The target was the 3-hydroxyacyl-[acyl-carrier-protein] dehydratase FabZ from unclassified Spirochaetota.

Target sequence: MSIEEVKKYLPHRHPFLFIDRVTEIREDGLTAIKNVTGNEDYFMGHFPGYPVMPGVLQLEAMAQAGALFVIKKYDLGSKPVYFMAINKVKFRNQVVPGDTLRIEVNLERFGGKVARVHGKGFVGEKLTIEAEMIAMIER

Starting nanobody sequence: DVQLQESGGGLVQAGGSLRLSCAASGSISRFNIMGWWRQAPGKEREFVARIAPKGFILLADSVKGRFTISIDSAENTLALQMNRLKPEDTAVYYCFAFNRRLYWGQGTQVTVSS

Computed backbone of the complex, before any changes:
């Protein structure tokens, strides 16, 4: 799934769109990537001489991947995913310019109007972020 | 550049309420997201809540149903209403905002006594 195809599912646009491509779609999840370059504006203040992708934005990338999976799996069109909760957030390794952040999301449960999605972020084999996401979805 | 200043922290008994505010230099309508993280002594900073200006809200599960995040456009502030406070909510609370770059406030202390 190319970036142009991602844009058909997600309402987010640059500079607030953190999914560049989907590399794998599974029945119960997907894998997406964000290529992290030296030209990302958020490095200009984070931090001078030591650029690191903020954890806030790693969370946002993972939330977008989770939303993309749910929208695609349940054919929701361009409907936004509302009222997400995140728990069990852990940051492990940093993401720096030149890295490709790989985000794996897996559906744990969907019922009522609520999806529970587990997310992990990687650079190579190194885990960068892990969290459990809970989203409310209007069908 | 952008300056964020938190206020409204303090000491409160368990079960009580506090309202945190975050003032920004310039209009907050320019930010894609604003929100709150917190850090308890000896612990890592953890996510609390964030809001997009058009009402998309994300909450930590530990505060869902107790905390409400909102934007007051008239006062140009971000607010965090904290109800039914628990000792586990004791932390320094940091406001953040993102518009191409990420900005942080200096933090405000919240202490919840038994």
């Amino acid at each position: 799934m190319s970036i142009e195809e991602v844009k058909k599912y997600l309402p987010h646009r640059h500079p607030f769109l953190f999914i560049d491509r989907v590399t794998e779609i599974r029945e119960d999840g997907l894998t997406a990537i964000k290529n992290v370059t030296g030209n990302e504006d958020y490095f200009m203040g984070h931090f001078p001489g030591y650029p690191v992708m903020p954890g806030v934005l790693q969370l946002e990338a993972m939330a977008q991947a989770g939303a993309l999976f749910v929208i695609k799996k349940y054919d929701l069109g361009s409907k936004p995913v509302y009222f997400m909760a995140i728990n069990k957030v852990k940051f492990r390794n940093q993401v720096v310019p030149g890295d490709t952040l790989r985000i794996e999301v897996n559906l744990e449960r969907f019922g009522g109007k609520v999806a529970r999605v587990h997310g992990k972020g990687f650079v190579g084999e190194k885990l960068t972020i892990e969290a459990e996401m809970i989203a409310m979805i209007e069908r | 550049d952008v300056q964020l200043q938190e206020s409204g922290g303090g000491l409160v008994q368990a079960g009580g309420s506090l309202r945190l505010s975050c003032a920004a230099s310039g209009s907050i309508s320019r930010f894609n997201i604003m929100g709150w993280w917190r850090q308890a002594p000896g612990k890592e900073r953890e996510f609390v809540a964030r809001i997009a200006p058009k009402g998309f809200i994300l909450l930590a599960d530990s505060v869902k149903g107790r905390f409400t995040i909102s934007i007051d456009s008239a006062e140009n502030t971000l607010a965090l209403q904290m109800n039914r406070l628990k000792p586990e909510d004791t932390a320094v609370y940091y406001c953040f905002a993102f518009n191409r770059r990420l900005y942080w406030g200096q933090g405000t202390q919240v202490t919840v006594s038994s």

All structures were predicted, and the binding outcomes were computed from their interfaces rather than measured.

## Step 1: p.Phe98Met

The CDR3 mutation p.Phe98Met (numbering is sequential along each chain) was predicted to be deleterious, and the starting design was kept. Phe98 had rested against the target's Phe16, Phe18, Tyr42 and Leu57, whereas the methionine variant could not be placed with confidence. A flexible chain probably suited this largely aromatic patch less well than a flat ring.

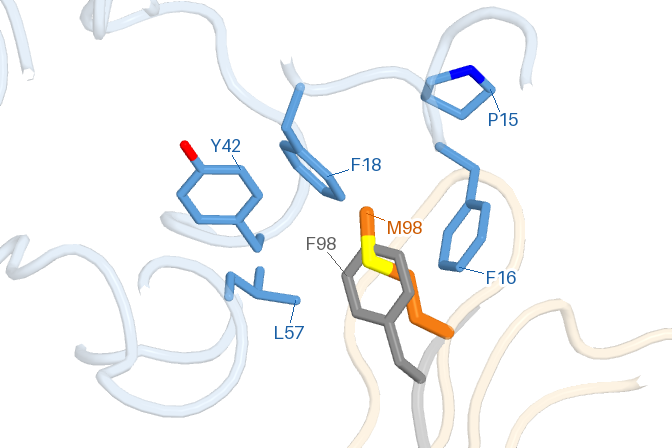
The p.Phe98Met site, with the old side chain gray, the new one orange, and target Phe16, Phe18, Tyr42 and Leu57 blue. In every panel, a dashed line is a polar contact in that particular model; the text follows the consensus of the predictions, so the two can differ.

## Step 2: p.Ser29Asp + p.Met34Ile + p.Pro53Ser + p.Leu58Met

With p.Ser29Asp + p.Met34Ile + p.Pro53Ser + p.Leu58Met, spanning CDR1 and CDR2, the nanobody was predicted to bind more tightly and became the best design so far. Of these positions, only 58 touched the target consistently: leucine had met strand residues Met84, Ala85 and Ile86, while methionine kept just Ile86. Elsewhere, binder Ile33 gained contact with target Glu60, and binder Trp37 with target Gly55. No single mutation could be credited.

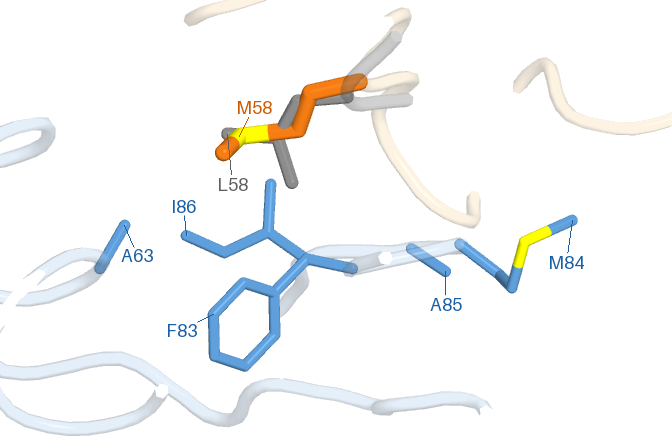
The p.Leu58Met site beside target Phe83, Met84, Ala85 and Ile86.

## Step 3: p.Phe56Met

In CDR2, p.Phe56Met was predicted to be deleterious and was dropped. Phe56 had lain against target Tyr82, and with methionine no reliable binding arrangement emerged, perhaps because contact between the rings had helped seat the loop.

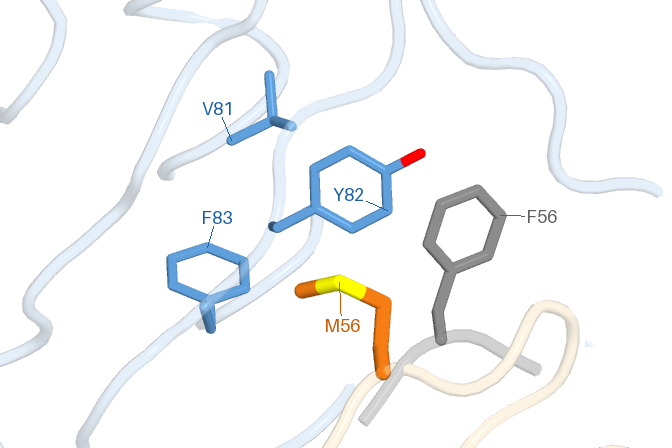
The p.Phe56Met site with target Val81, Tyr82 and Phe83.

## Step 4: p.Ile33Leu

The CDR1 mutation p.Ile33Leu was predicted to be beneficial and was carried forward. Both side chains touched target Phe16 and Glu60, so the contacts did not explain the gain. Leucine branches farther from the backbone and may have fitted more comfortably.

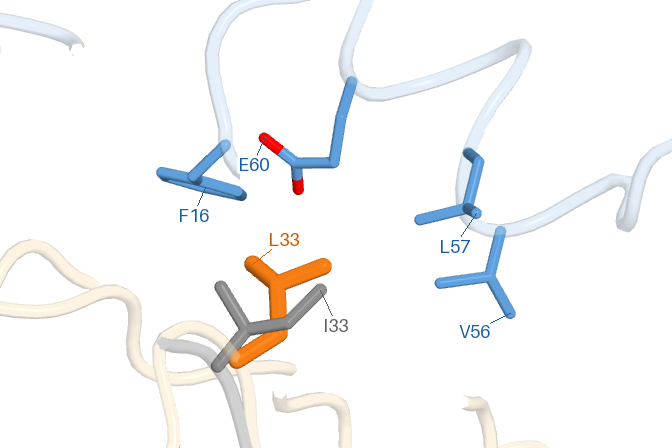
The p.Ile33Leu site with target Phe16, Val56, Leu57 and Glu60.

## Step 5: p.Phe98Gly

The p.Phe98Gly variant was predicted to bind far more weakly than the best design so far and was discarded. The ring had contacted target Phe16, Phe18 and Leu57, and without it the nanobody's placement was uncertain. Glycine presumably left that hydrophobic surface uncovered and may also have loosened CDR3.

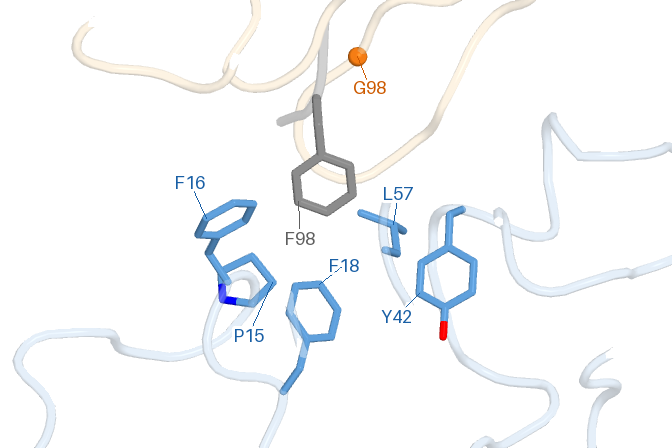
The p.Phe98Gly site among target Phe16, Phe18 and Leu57.

## Step 6: p.Asn32Tyr

After p.Asn32Tyr in CDR1, the nanobody was predicted to bind more tightly, making it the best design so far. Asparagine had touched target Phe16, and tyrosine reached the neighboring Pro15 as well. Aromatic rings pack well against both proline and phenylalanine, so fuller coverage of this loop was a plausible cause.

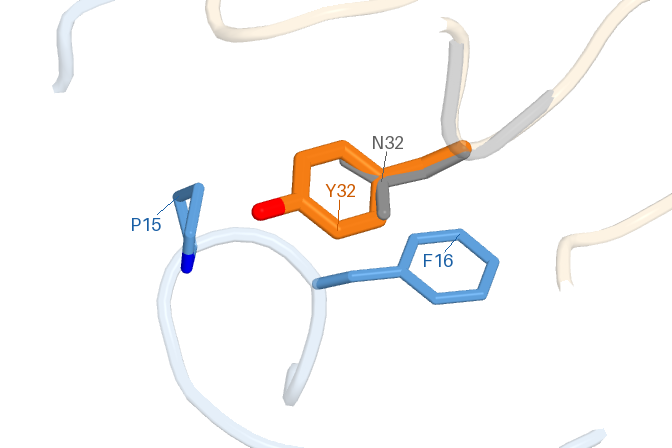
The p.Asn32Tyr site beside target Pro15 and Phe16.

## Step 7: p.Phe98Met

Tried again on the updated design, p.Phe98Met was predicted to be strongly deleterious. Phenylalanine's packing against target Phe16, Phe18 and Leu57 gave way to an unreliable model of the complex. The mutations gained since step 1 apparently could not make up for the missing ring, and Phe98 stayed.

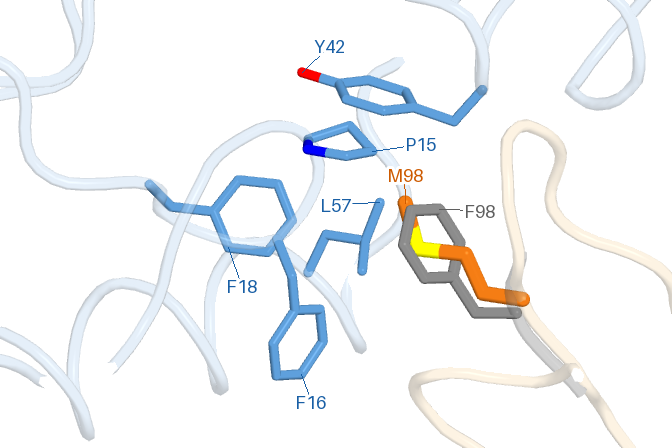
The p.Phe98Met site with target Phe16, Phe18 and Leu57.

## Step 8: p.Leu33Ile

The reversion p.Leu33Ile was predicted to be deleterious, so leucine remained. Either isomer again touched target Phe16 and Glu60. The result agreed with step 4, now with binder Tyr32 alongside, but the contacts still offered no explanation.

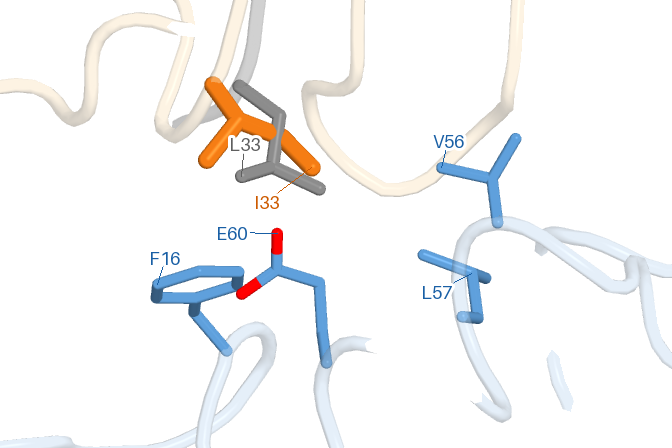
The p.Leu33Ile site near target Phe16 and Glu60.

## Step 9: p.Arg100Gln

With p.Arg100Gln in CDR3, the nanobody was predicted to bind far more weakly, and arginine was retained. Glutamine preserved the contact with target Pro15 and the backbone hydrogen bond to target Tyr42, but lost the packing and salt bridge with target Asp41. Binder Phe56 also lost contact with target Pro80, and binder Arg101 its hydrogen bond to the backbone of target Met44. Removing the charge pair was the likeliest cause, though these other losses may have contributed.

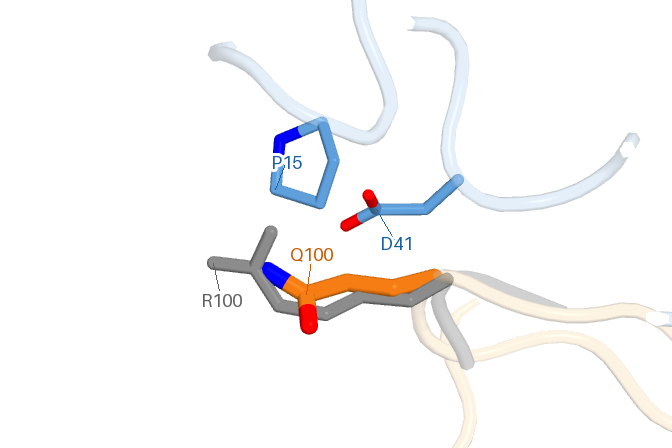
The p.Arg100Gln site with target Pro15 and Asp41.

## Step 10: p.Phe98Lys

The mutation p.Phe98Lys was predicted to be strongly deleterious and was not kept. The variant gave no trustworthy model of the complex. Where phenylalanine had met target Phe16, Phe18 and Leu57, lysine would probably have buried a charge among nonpolar side chains.

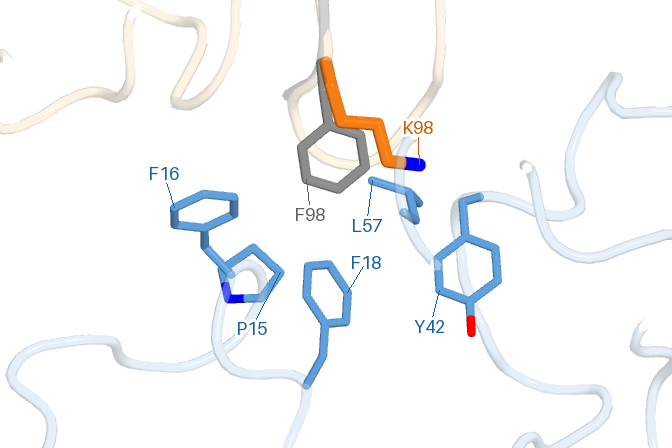
The p.Phe98Lys variant laid onto the earlier design's pose, with target Phe16, Phe18 and Leu57.

## Step 11: p.Tyr32Val

The p.Tyr32Val variant was predicted to bind more weakly, leaving the best design so far unchanged. Valine still touched target Phe16 but no longer Pro15, and binder Met58 lost contact with target Phe83. As with asparagine, the shorter side chain seemed unable to span both loop residues.

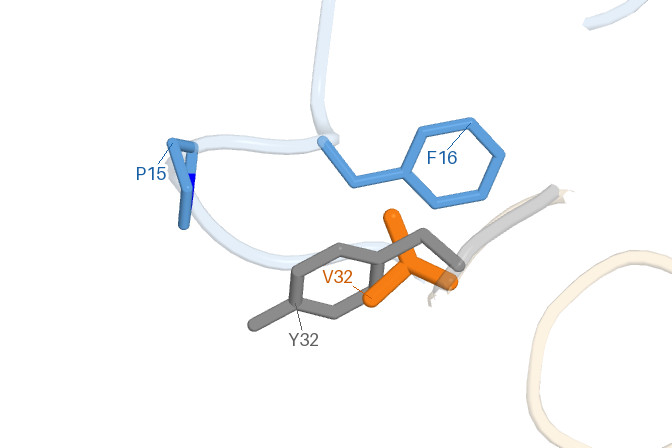
The p.Tyr32Val site beside target Pro15 and Phe16.

## Step 12: p.Arg50Asp

The CDR2 charge reversal p.Arg50Asp was predicted to be roughly neutral and was not adopted. A salt bridge with target Glu60 was replaced by neighboring negative charges, and binder Leu33 lost its contact with that glutamate. Such changes would normally be unfavorable, so the contacts did not account for the outcome.

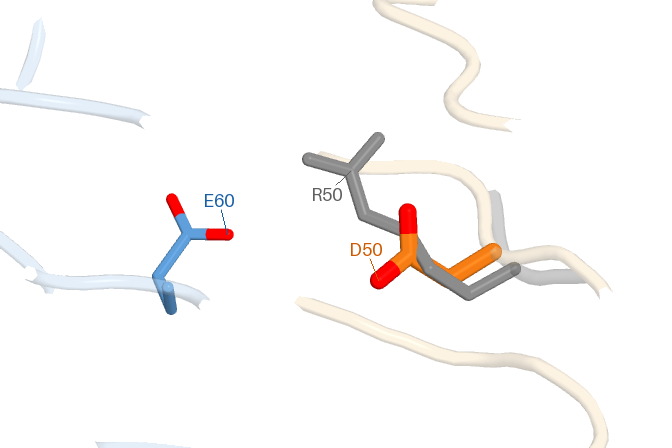
The p.Arg50Asp site with target Glu60.

## Step 13: p.Tyr32Met + p.Leu33Trp + p.Ser53Gly + p.Phe56Met

Together, p.Tyr32Met + p.Leu33Trp + p.Ser53Gly + p.Phe56Met were predicted to be strongly deleterious, and none was kept. Tyr32 had contacted target Pro15 and Phe16, Leu33 target Phe16 and Glu60, and Phe56 target Pro80 and Tyr82, while Ser53 had only grazed target Phe16. The new arrangement was too uncertain to interpret. Step 3 implicated p.Phe56Met, but the share of each mutation was unknown.

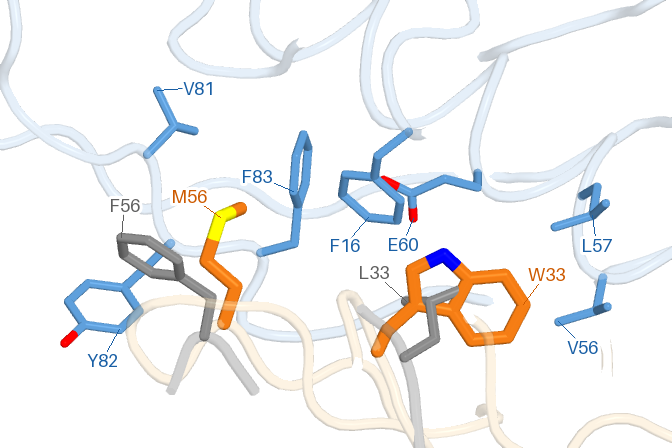
The p.Leu33Trp and p.Phe56Met sites with target Phe16, Glu60 and Tyr82.

## Step 14: p.Phe98Trp

With p.Phe98Trp, the nanobody was predicted to bind more tightly and became the best design so far. Tryptophan kept the contacts with target Phe16, Phe18 and Leu57 and added Pro15. Alongside the methionine, glycine and lysine results, this suggested that the patch favored a broad aromatic surface.

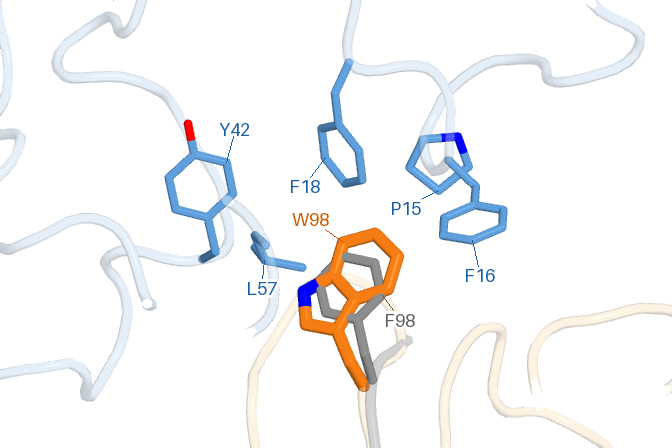
The p.Phe98Trp site among target Pro15, Phe16, Phe18 and Leu57.

## Step 15: p.Leu33Ile + p.Arg50Lys + p.Ile57Val + p.Leu59Pro

The combination p.Leu33Ile + p.Arg50Lys + p.Ile57Val + p.Leu59Pro was predicted to bind far more weakly and was discarded. Its position on the target could not be established. Previously, Leu33 had touched target Phe16 and Glu60, Arg50 had paired with that glutamate, and Ile57 had brushed target Phe83 and Met84. Binder Leu59 had made backbone hydrogen bonds with target Met84 and Ile86. Proline lacks an amide hydrogen and may have broken that pairing, although its effect was not isolated and p.Leu33Ile had already been unfavorable alone.

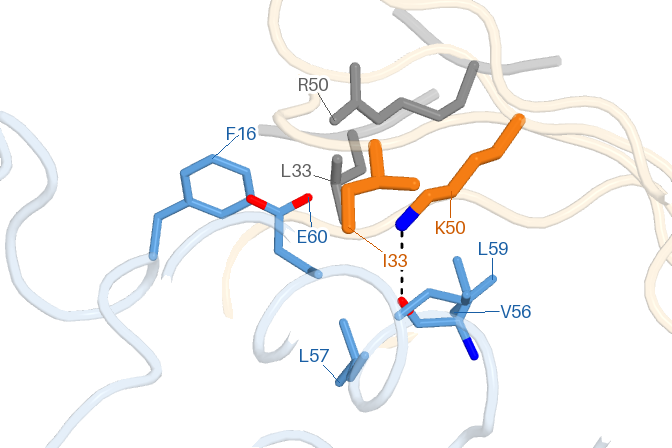
The p.Leu33Ile and p.Arg50Lys sites with target Phe16, Val56 and Glu60.

## Final design

The best design overall came from step 14 and was predicted to bind far more tightly than the start, with a confidently modelled interface. It carried p.Ser29Asp + p.Asn32Tyr + p.Ile33Leu + p.Met34Ile + p.Pro53Ser + p.Leu58Met + p.Phe98Trp.

Final sequence: DVQLQESGGGLVQAGGSLRLSCAASGSIDRFYLIGWWRQAPGKEREFVARIASKGFIMLADSVKGRFTISIDSAENTLALQMNRLKPEDTAVYYCFAWNRRLYWGQGTQVTVSS

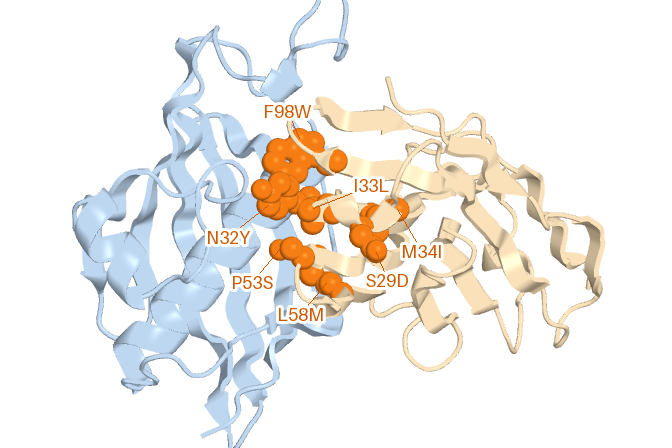
The final complex, with the target pale blue, the binder pale orange and side chains that differ from the start as orange spheres.

## What the predictions favored

The predictions favored aromatic coverage of the target loop bearing Pro15, Phe16 and Phe18, best supplied by tryptophan at binder position 98 and tyrosine at 32. They also preferred leucine over isoleucine at 33, phenylalanine at 56 against target Tyr82, and arginine at 100 opposite target Asp41. The salt bridge from binder Arg50 appeared dispensable.

In the final model, binder Leu59 and Asp61 paired through their backbones with the target strand containing Met84 and Ile86, against which binder Met58 also packed. Binder Trp37, Phe96, Leu102 and Trp104 surrounded target Val56, though their hydrophobic side chains were never varied.

The predictions argued against nonaromatic residues at binder positions 32, 56 and 98, against removing the charge at 100 and, less certainly, against proline at 59.